The target was a DUF3892 domain-containing protein from Microcystis aeruginosa EAWAG127a.

Target sequence: MQLIEAMATDRARRVTTKYGERTVIDCVRRDNGEKVTVWRGGDDEYSQKHVIRNARLTLTLDNKGKYSLVEDPNLVNLGQPYPLKPCR

Starting nanobody, numbered sequentially along the chain: QVQLQESGGGLVQAGGSLRLSCAASGSSISDDTPGWYRQAPGKQREFVAISLVGDTIYAGSVKGRFTISRDNAKNTVYLQMNSLEPEDTAVYYCNVWQNSVDYWGQGTQVTVSA

The predicted pose of the binder on its target:
Amino acid sequence: MQLIEAMATDRARRVTTKYGERTVIDCVRRDNGEKVTVWRGGDDEYSQKHVIRNARLTLTLDNKGKYSLVEDPNLVNLGQPYPLKPCR
Amino acid sequence: QVQLQESGGGLVQAGGSLRLSCAASGSSISDDTPGWYRQAPGKQREFVAISLVGDTIYAGSVKGRFTISRDNAKNTVYLQMNSLEPEDTAVYYCNVWQNSVDYWGQGTQVTVSA
């Protein structure tokens, strides 16, 4: 498994396929300029919120040549209510 | 659909400069990700430069010598090539990446003599 830095070329798109709704992410690898299309689930809240044009992405490339988006843990909870437990 | 036409190639001595142009039609390059690739004889097509909004990506072998730019009003993308070396000899292709689809020009030959 290899970690790869990429740049989103557009915001994540929702598309209808014969297998249902999907999310498409178009990006380019920073190291070699390869164009990569990453497919995710149709209700992918993370991608819809955080994959915007020029977003810096981290991808994995497996031994079968499949690219997957690595979610930034600092961004995973941004769309959820933060627990309001006072420290003081 | 998107159509791309390169121009500006030619023969130049090592150390010289050329500017390639790529005129686009069928879409606005301001909404696209234009780039330049090249293919030397007997080799696979390789990445040269990609223009993003607010950023650019260059192949390491050309960084500092080549500059990609665009003129959205003319719907044209450029590649300024300085300090050319014989190893830069190739057919140079304009590319646009749009909605998961590559569009390619016909190519323009650049030949750098020693």

All structures and binding effects here were computed rather than measured, so they may be mistaken.

## Mutant 1: position 97

With tryptophan 97 changed to lysine in CDR3, the binder's hold on the target was predicted to loosen. The tryptophan had rested against target Thr9, Asp26 and Lys35. The lysine kept only Lys35 and added a hydrogen bond to target Thr37, while binder Tyr37 lost its hydrogen bond to Lys35 and binder Asp102 lost its salt bridge there. A new backbone bond from binder Thr33 to Lys35 evidently did not compensate. Putting a positive charge beside the target's lysine probably disturbed this cluster, and the starting design remained the running best.

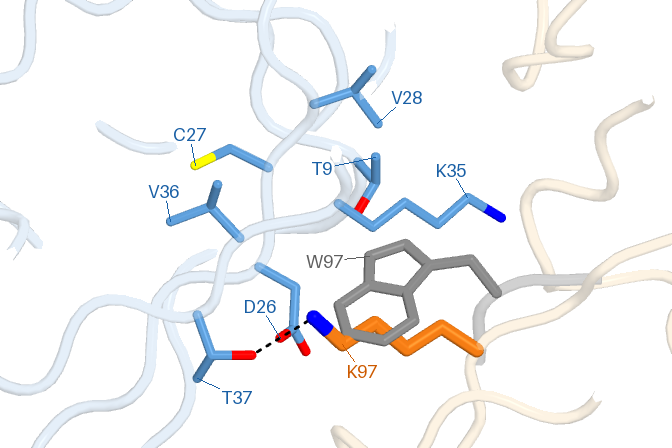
Tryptophan 97 to lysine near target Thr9, Asp26, Lys35 and Thr37, with the old side chain gray, the new one orange and target residues blue. The close-ups each come from a single predicted structure, whose polar contacts are dashed; a bond that most other predictions lack is treated as absent in the text.

## Mutant 2: position 99

When asparagine 99 was changed to histidine, predicted binding stayed about the same. This CDR3 asparagine had only grazed target Arg13 and Asp26. The histidine ring lay more fully against Arg13, but the extra contact brought no evident benefit, and Asn99 stayed.

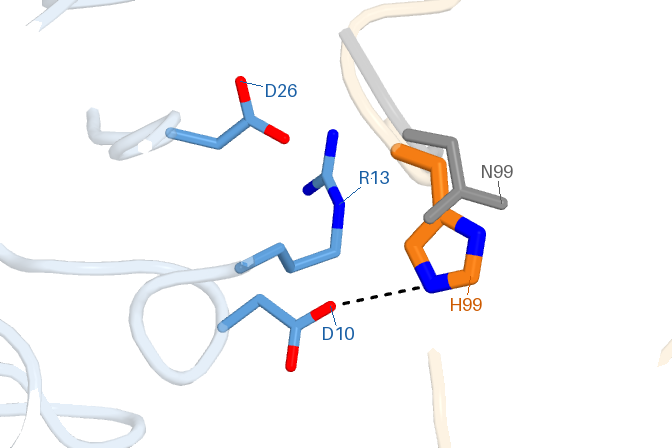
Asparagine 99 to histidine, beside target Asp10, Arg13 and Asp26.

## Mutant 3: position 97

The binder with tryptophan 97 changed to phenylalanine was predicted to outbind the running best. The smaller ring kept target Asp26 and Lys35 and gave up Thr9, so added contact did not explain the gain. Phenylalanine may simply have fitted better, still offering a flat, uncharged face to the hydrocarbon stem of Lys35. This mutant became the running best.

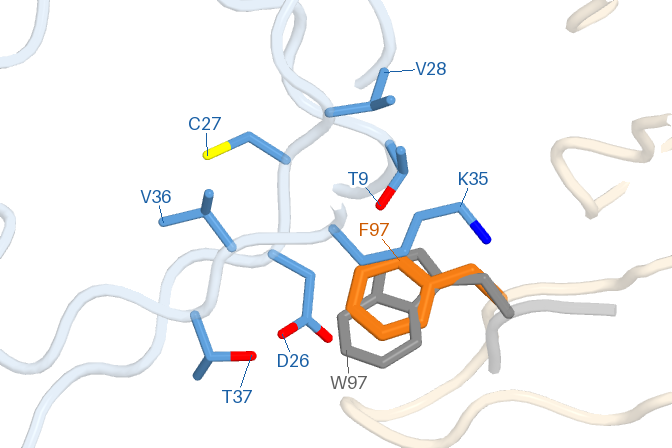
Tryptophan 97 to phenylalanine, among target Thr9, Asp26, Lys35 and Thr37.

## Mutant 4: position 95

Changing asparagine 95 to threonine looked neutral for predicted binding, relative to the running best. Both side chains, at the base of CDR3, hydrogen-bonded to target Lys35. An amide oxygen and a hydroxyl can each accept a bond from lysine, which probably made them interchangeable. Asn95 was retained.

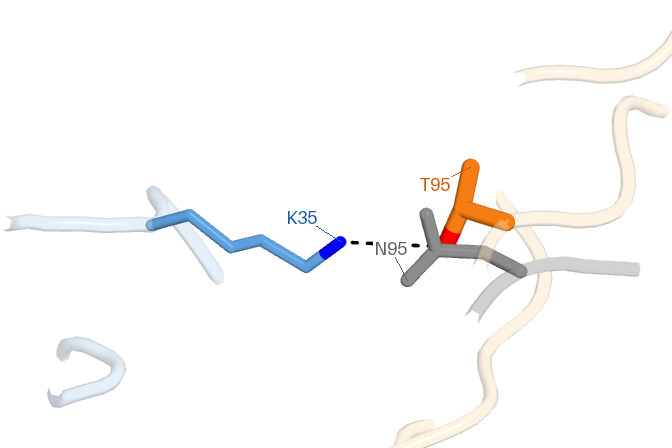
Asparagine 95 to threonine, next to target Lys35.

## Mutant 5: position 97

Once phenylalanine 97 was changed to proline, the predicted hold on the target loosened sharply. The phenylalanine had lain against target Asp26 and Lys35, but the mutant could not be placed reliably, so its contacts were unknown. Proline removes the aromatic face, restricts the backbone and lacks an amide hydrogen, any of which could have upset CDR3. Phe97 stayed.

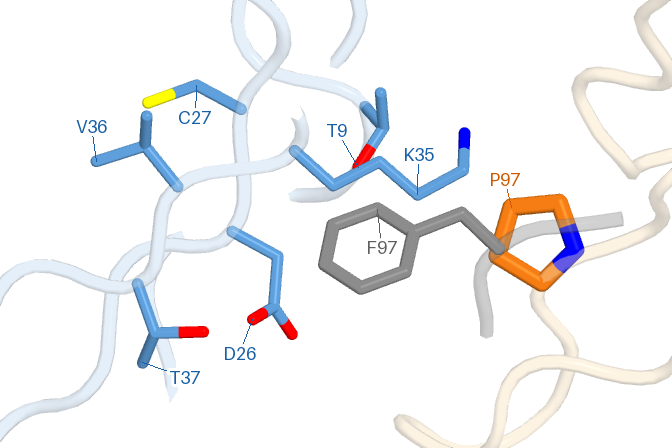
Phenylalanine 97 to proline, with target Thr9, Asp26, Lys35 and Thr37.

## Mutant 6: positions 32, 50 and 53

When aspartate 32 to asparagine, isoleucine 50 to asparagine and valine 53 to leucine were applied together, modelled binding weakened. In CDR1, residue 32 remained at the fringe of target Arg53. In CDR2, Leu53 kept the backbone hydrogen bond to target Asn54 and added contact with Arg53. Asn50, however, lost the isoleucine's fit against target Gly33, and binder Phe47 lost contact with target Asp31. A polar amide replacing a hydrophobic contact was a plausible cause, though no change was isolated. None was kept.

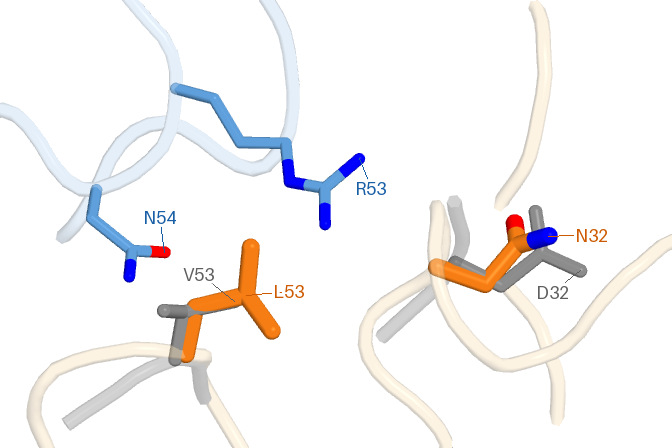
Valine 53 to leucine and aspartate 32 to asparagine, near target Arg53 and Asn54.

## Mutant 7: position 54

The binder with glycine 54 changed to phenylalanine matched the running best in predicted binding. Before and after, this CDR2 position merely brushed target Asn54. There seemed to be room for a ring but little for it to grip, and the change was not adopted.

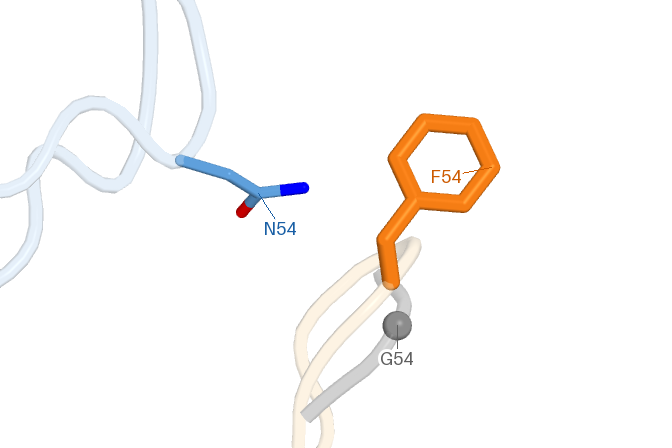
Glycine 54 to phenylalanine, by target Asn54.

## Mutant 8: position 31

Changing aspartate 31 to serine was predicted to be neutral for binding. The CDR1 aspartate had made a backbone hydrogen bond to target Arg53, whereas the serine had no consistent contact. That bond apparently contributed little, and the running best was unchanged.

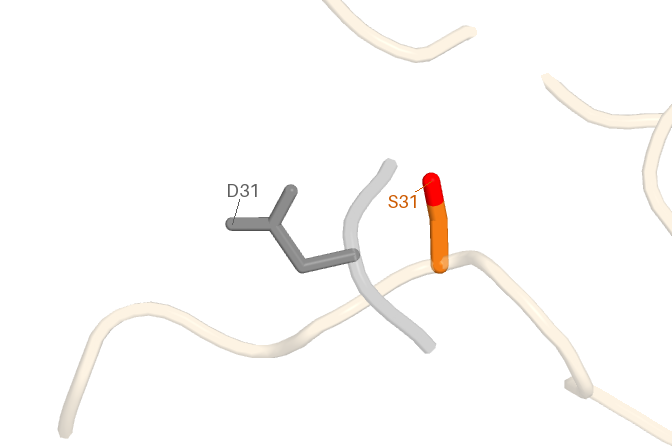
Aspartate 31 to serine, with the old binder laid onto the new pose and no target residue close enough to draw.

## Mutant 9: position 100

With serine 100 changed to asparagine, the binder's predicted hold became far weaker. This CDR3 serine had hydrogen-bonded to target Arg13 and Asp26, made a backbone bond to Asp26 and sat against target Thr37. No dependable arrangement of the complex emerged for the mutant. Asparagine is polar too, but its longer amide probably could not reproduce the geometry of a short hydroxyl. Ser100 stayed.

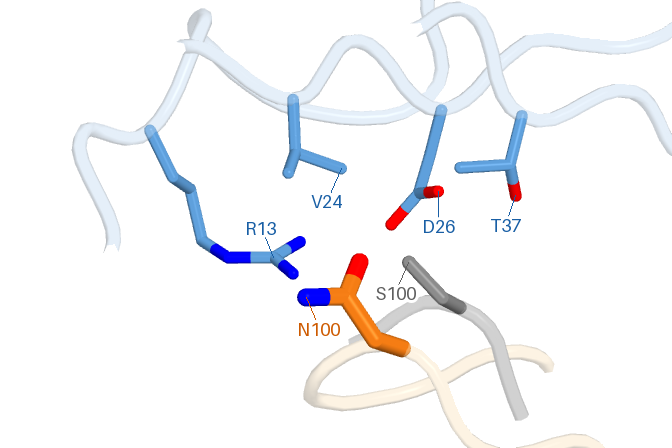
Serine 100 to asparagine, laid onto the earlier design's pose, with target Arg13, Val24, Asp26 and Thr37.

## Mutant 10: position 32

When aspartate 32 was changed to alanine, predicted binding strengthened. The aspartate had been only marginally in contact with target Arg53, and the alanine had no lasting contact at all, so the interface did not explain the result. An effect on the shape of CDR1 was one possibility. Ala32 joined Phe97 in the running best.

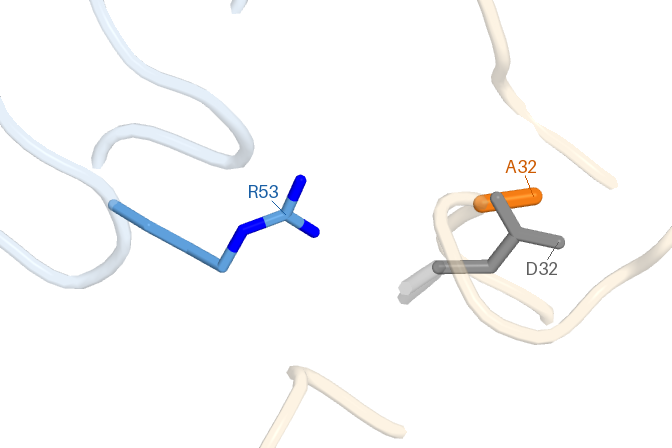
Aspartate 32 to alanine, near target Arg53.

## Mutant 11: positions 31, 100 and 102

The binder with aspartate 31 to serine, serine 100 to tyrosine and aspartate 102 to alanine was predicted to fall far short of the running best. Ser31 lost the backbone bond to target Arg53. Tyr100 reached target Val24, Thr37 and Trp39 and kept the backbone bond to Asp26, but lost the serine's side-chain bonds to Arg13 and Asp26.

Ala102 gave up the salt bridge to target Lys35, and binder Tyr37 lost its bond to that lysine too, although binder Thr33 and Asn95 made new contacts with it. Since Ser31 alone had been neutral, the CDR3 changes were the likelier cause, in unknown proportions. All were discarded.

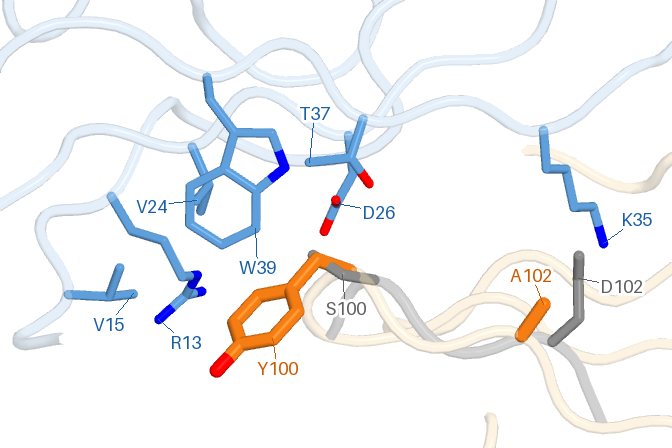
Serine 100 to tyrosine and aspartate 102 to alanine, with target Arg13, Val24, Asp26, Lys35, Thr37 and Trp39.

## Mutant 12: position 99

Changing asparagine 99 to serine was expected to make little difference to binding. Both residues only skimmed target Arg13 and Asp26. Together with the histidine result, this suggested a tolerant position, even though its neighbor Ser100 engaged the same target residues closely. Asn99 remained.

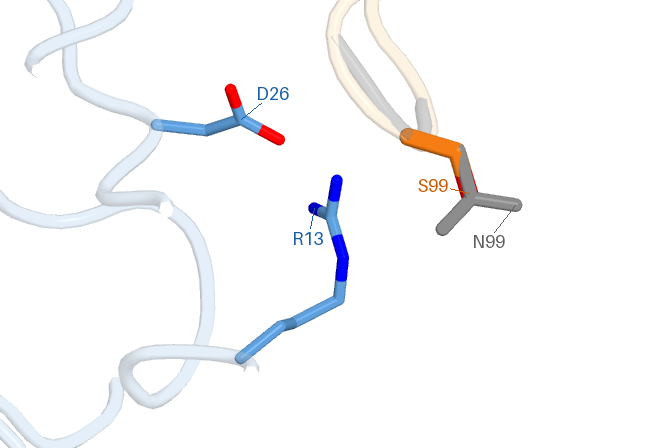
Asparagine 99 to serine, beside target Arg13 and Asp26.

## Mutant 13: positions 54, 57 and 98

With glycine 54 to phenylalanine, isoleucine 57 to leucine and glutamine 98 to glutamate all present, the predicted hold stayed about level. In CDR2, Phe54 made a backbone hydrogen bond to target Asn54, and Leu57 settled against target Arg30, which the isoleucine had only grazed along with Met7 and Val28. Residue 98 in CDR3 made no regular contact in either form. Binder Val53 also gained contact with target Asn54, and Phe97 with target Thr9. The added contacts did not translate into an advantage, and the set was not kept.

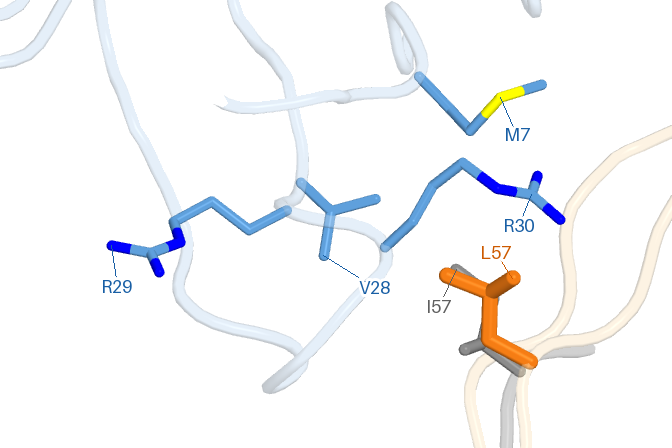
Isoleucine 57 to leucine, near target Met7, Val28 and Arg30.

## Mutant 14: position 31

When aspartate 31 to serine was applied alone to the design carrying Ala32, predicted binding was essentially unchanged. The backbone bond to target Arg53 gave way to a glancing contact. As in mutant 8, the bond seemed dispensable, and Asp31 stayed in the binder.

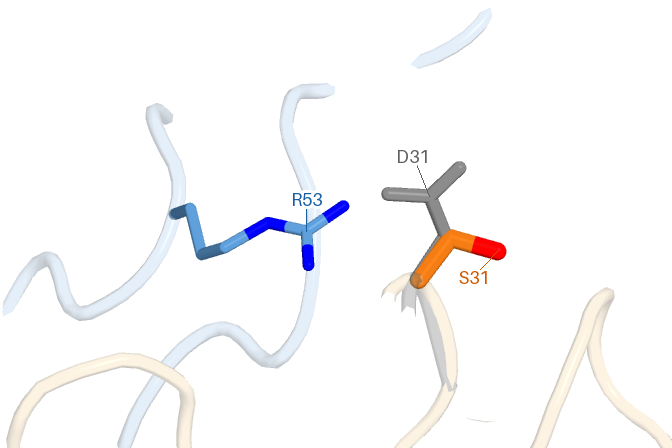
Aspartate 31 to serine, next to target Arg53.

## Mutant 15: position 57

The binder with isoleucine 57 changed to leucine was predicted to match the running best. Leucine again traded faint contacts with target Met7, Val28 and Arg30 for a closer fit against Arg30. Either hydrophobic isomer could presumably lie along the arginine's stem, so the different branching mattered little. Ile57 was retained.

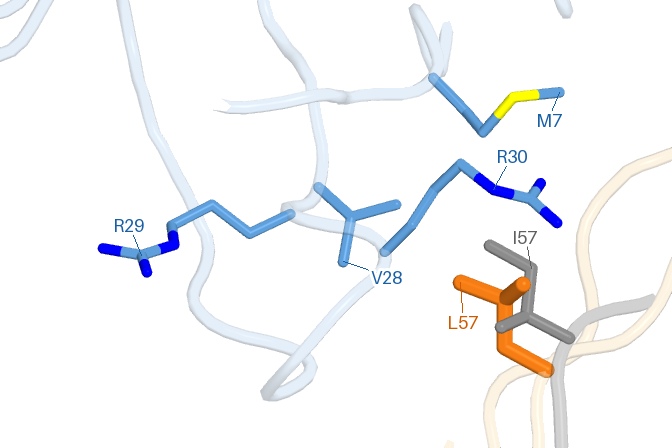
Isoleucine 57 to leucine, with target Met7, Val28, Arg29 and Arg30.

## Mutant 16: position 54

Changing glycine 54 to phenylalanine, alone on the Ala32 background, was predicted to be neutral. The position still had little contact with target Asn54. Binder Ser30 and Ala32 gained backbone bonds to target Arg53, but binder Val53 lost its bond to Asn54, and binder Arg70 came close to the like-charged Arg53. These shifts may have cancelled out, and the running best stood.

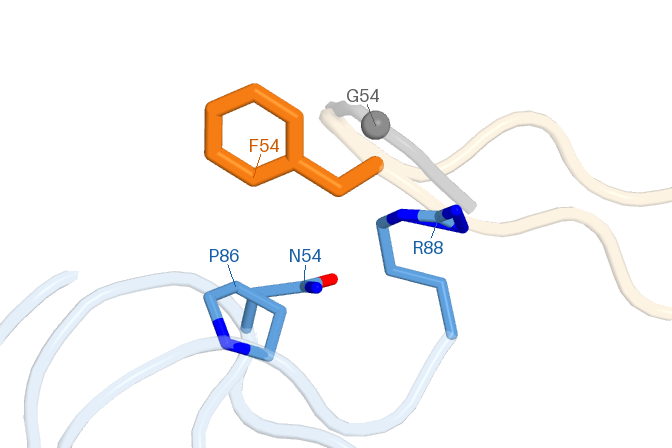
Glycine 54 to phenylalanine, with the old binder laid onto the new pose, shown with target Asn54, Pro86 and Arg88.

## Mutant 17: position 33

Once threonine 33 was changed to tyrosine, the modelled hold on the target loosened greatly. The CDR1 threonine had simply rested against target Thr9. Tyrosine kept that contact, reached target Arg53, and hydrogen-bonded to Arg53, Asn54 and the Thr9 backbone.

Its neighbors fared less well. Binder Ile50 came off target Gly33, and binder Val53 lost both its Arg53 contact and its backbone bond to Asn54, though it still lay against Asn54 and binder Phe97 gained Thr9. The bulky ring probably made its own bonds by pushing CDR2 out of place. Thr33 stayed.

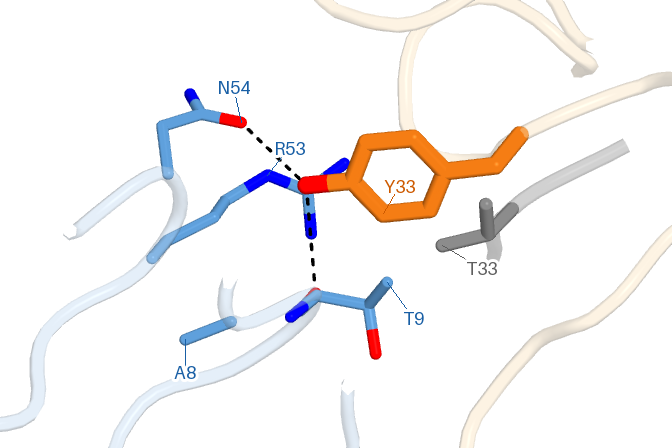
Threonine 33 to tyrosine, among target Ala8, Thr9, Arg53 and Asn54.

## Mutant 18: position 100

When serine 100 was changed to histidine, predicted binding weakened. Histidine kept the backbone bond to target Asp26 and the contact with Thr37, and it reached target Trp39, but the side-chain bonds to Arg13 and Asp26 disappeared. Asparagine had fared worse despite being smaller, so size alone was not the explanation. The position seemed to need serine's precisely placed hydroxyl, and Ser100 was kept.

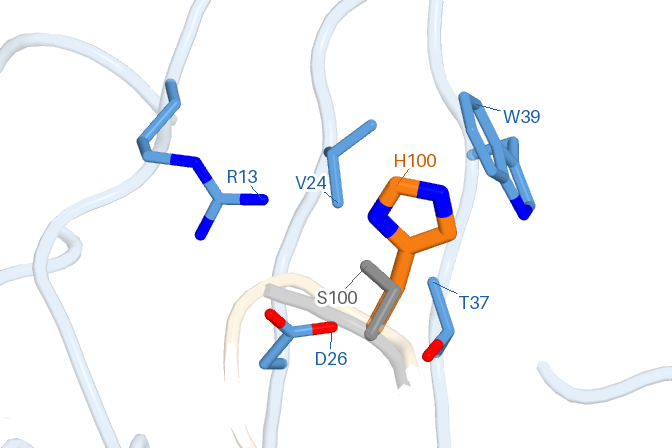
Serine 100 to histidine, with target Arg13, Asp26, Thr37 and Trp39.

## Mutant 19: positions 34, 54 and 98

The binder with proline 34 to valine, glycine 54 to phenylalanine and glutamine 98 to glutamate was predicted to outbind the running best. Positions 34 and 98 had no sustained target contact before or after. Phe54 now lay against target Arg53 and Asn54 and made a backbone bond to Asn54. Binder Asp55 gained target Met7 and Phe97 gained Thr9, while Ser100 and Asp102 lost their packing against target Thr37 and Lys35, respectively.

Phe54 had been neutral alone, and also alongside Glu98 and Leu57. Replacing the rigid CDR1 proline may have let the loops settle differently, but Val34 was never tested alone, so the credit belonged to the combination. All three changes were kept.

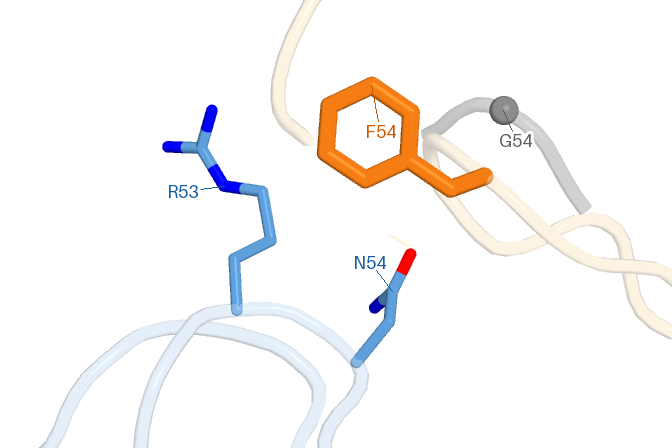
Glycine 54 to phenylalanine, beside target Arg53 and Asn54.

## What the predictions favored

Mutant 19 was the best design overall, differing from the start at Ala32, Val34, Phe54, Phe97 and Glu98. It was predicted to bind far better than the starting nanobody, with a confidently modelled interface.

Final sequence: QVQLQESGGGLVQAGGSLRLSCAASGSSISDATVGWYRQAPGKQREFVAISLVFDTIYAGSVKGRFTISRDNAKNTVYLQMNSLEPEDTAVYYCNVFENSVDYWGQGTQVTVSA

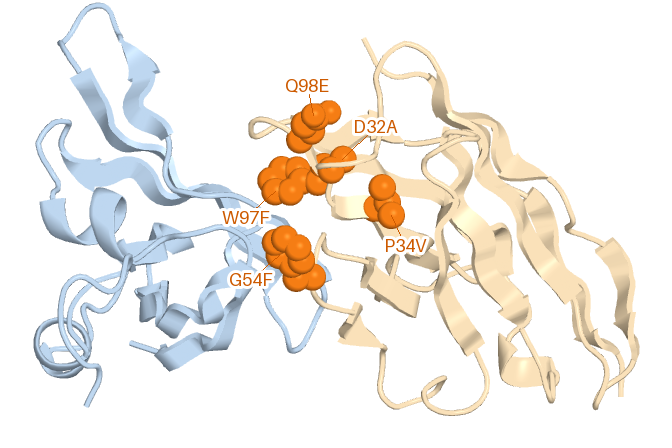
The final complex, with the target pale blue, the binder pale orange and side chains that differ from the start as orange spheres.

The predictions favored a binder built around the target's strand residues Asp26 and Lys35. Lys35 took polar partners from binder Tyr37, Asn95 (or threonine) and the acidic Asp102, with an uncharged ring alongside at 97, where phenylalanine did best. Target Arg13 and Asp26 called for the small hydroxyl of Ser100.

Around that core, binder Phe47 and Ile50 covered the target near Gly33, compact Thr33 and Leu52 met Thr9, and Asp55 and a hydrophobic residue at 57 met Arg30. Binder Val53 and Phe54 lay against target Arg53 and bonded through their backbones to Asn54. Binder Asp31 ended in a salt bridge with Arg53, although serine had been tolerated there earlier. Alanine was favored over aspartate at 32, and position 99 was permissive.

The predictions argued against lysine or proline at 97, larger residues at 100 and a bulky ring at 33, and less certainly against a polar residue at 50 or losing the acid at 102. New contacts tended not to pay when they displaced the existing hydrogen bonds.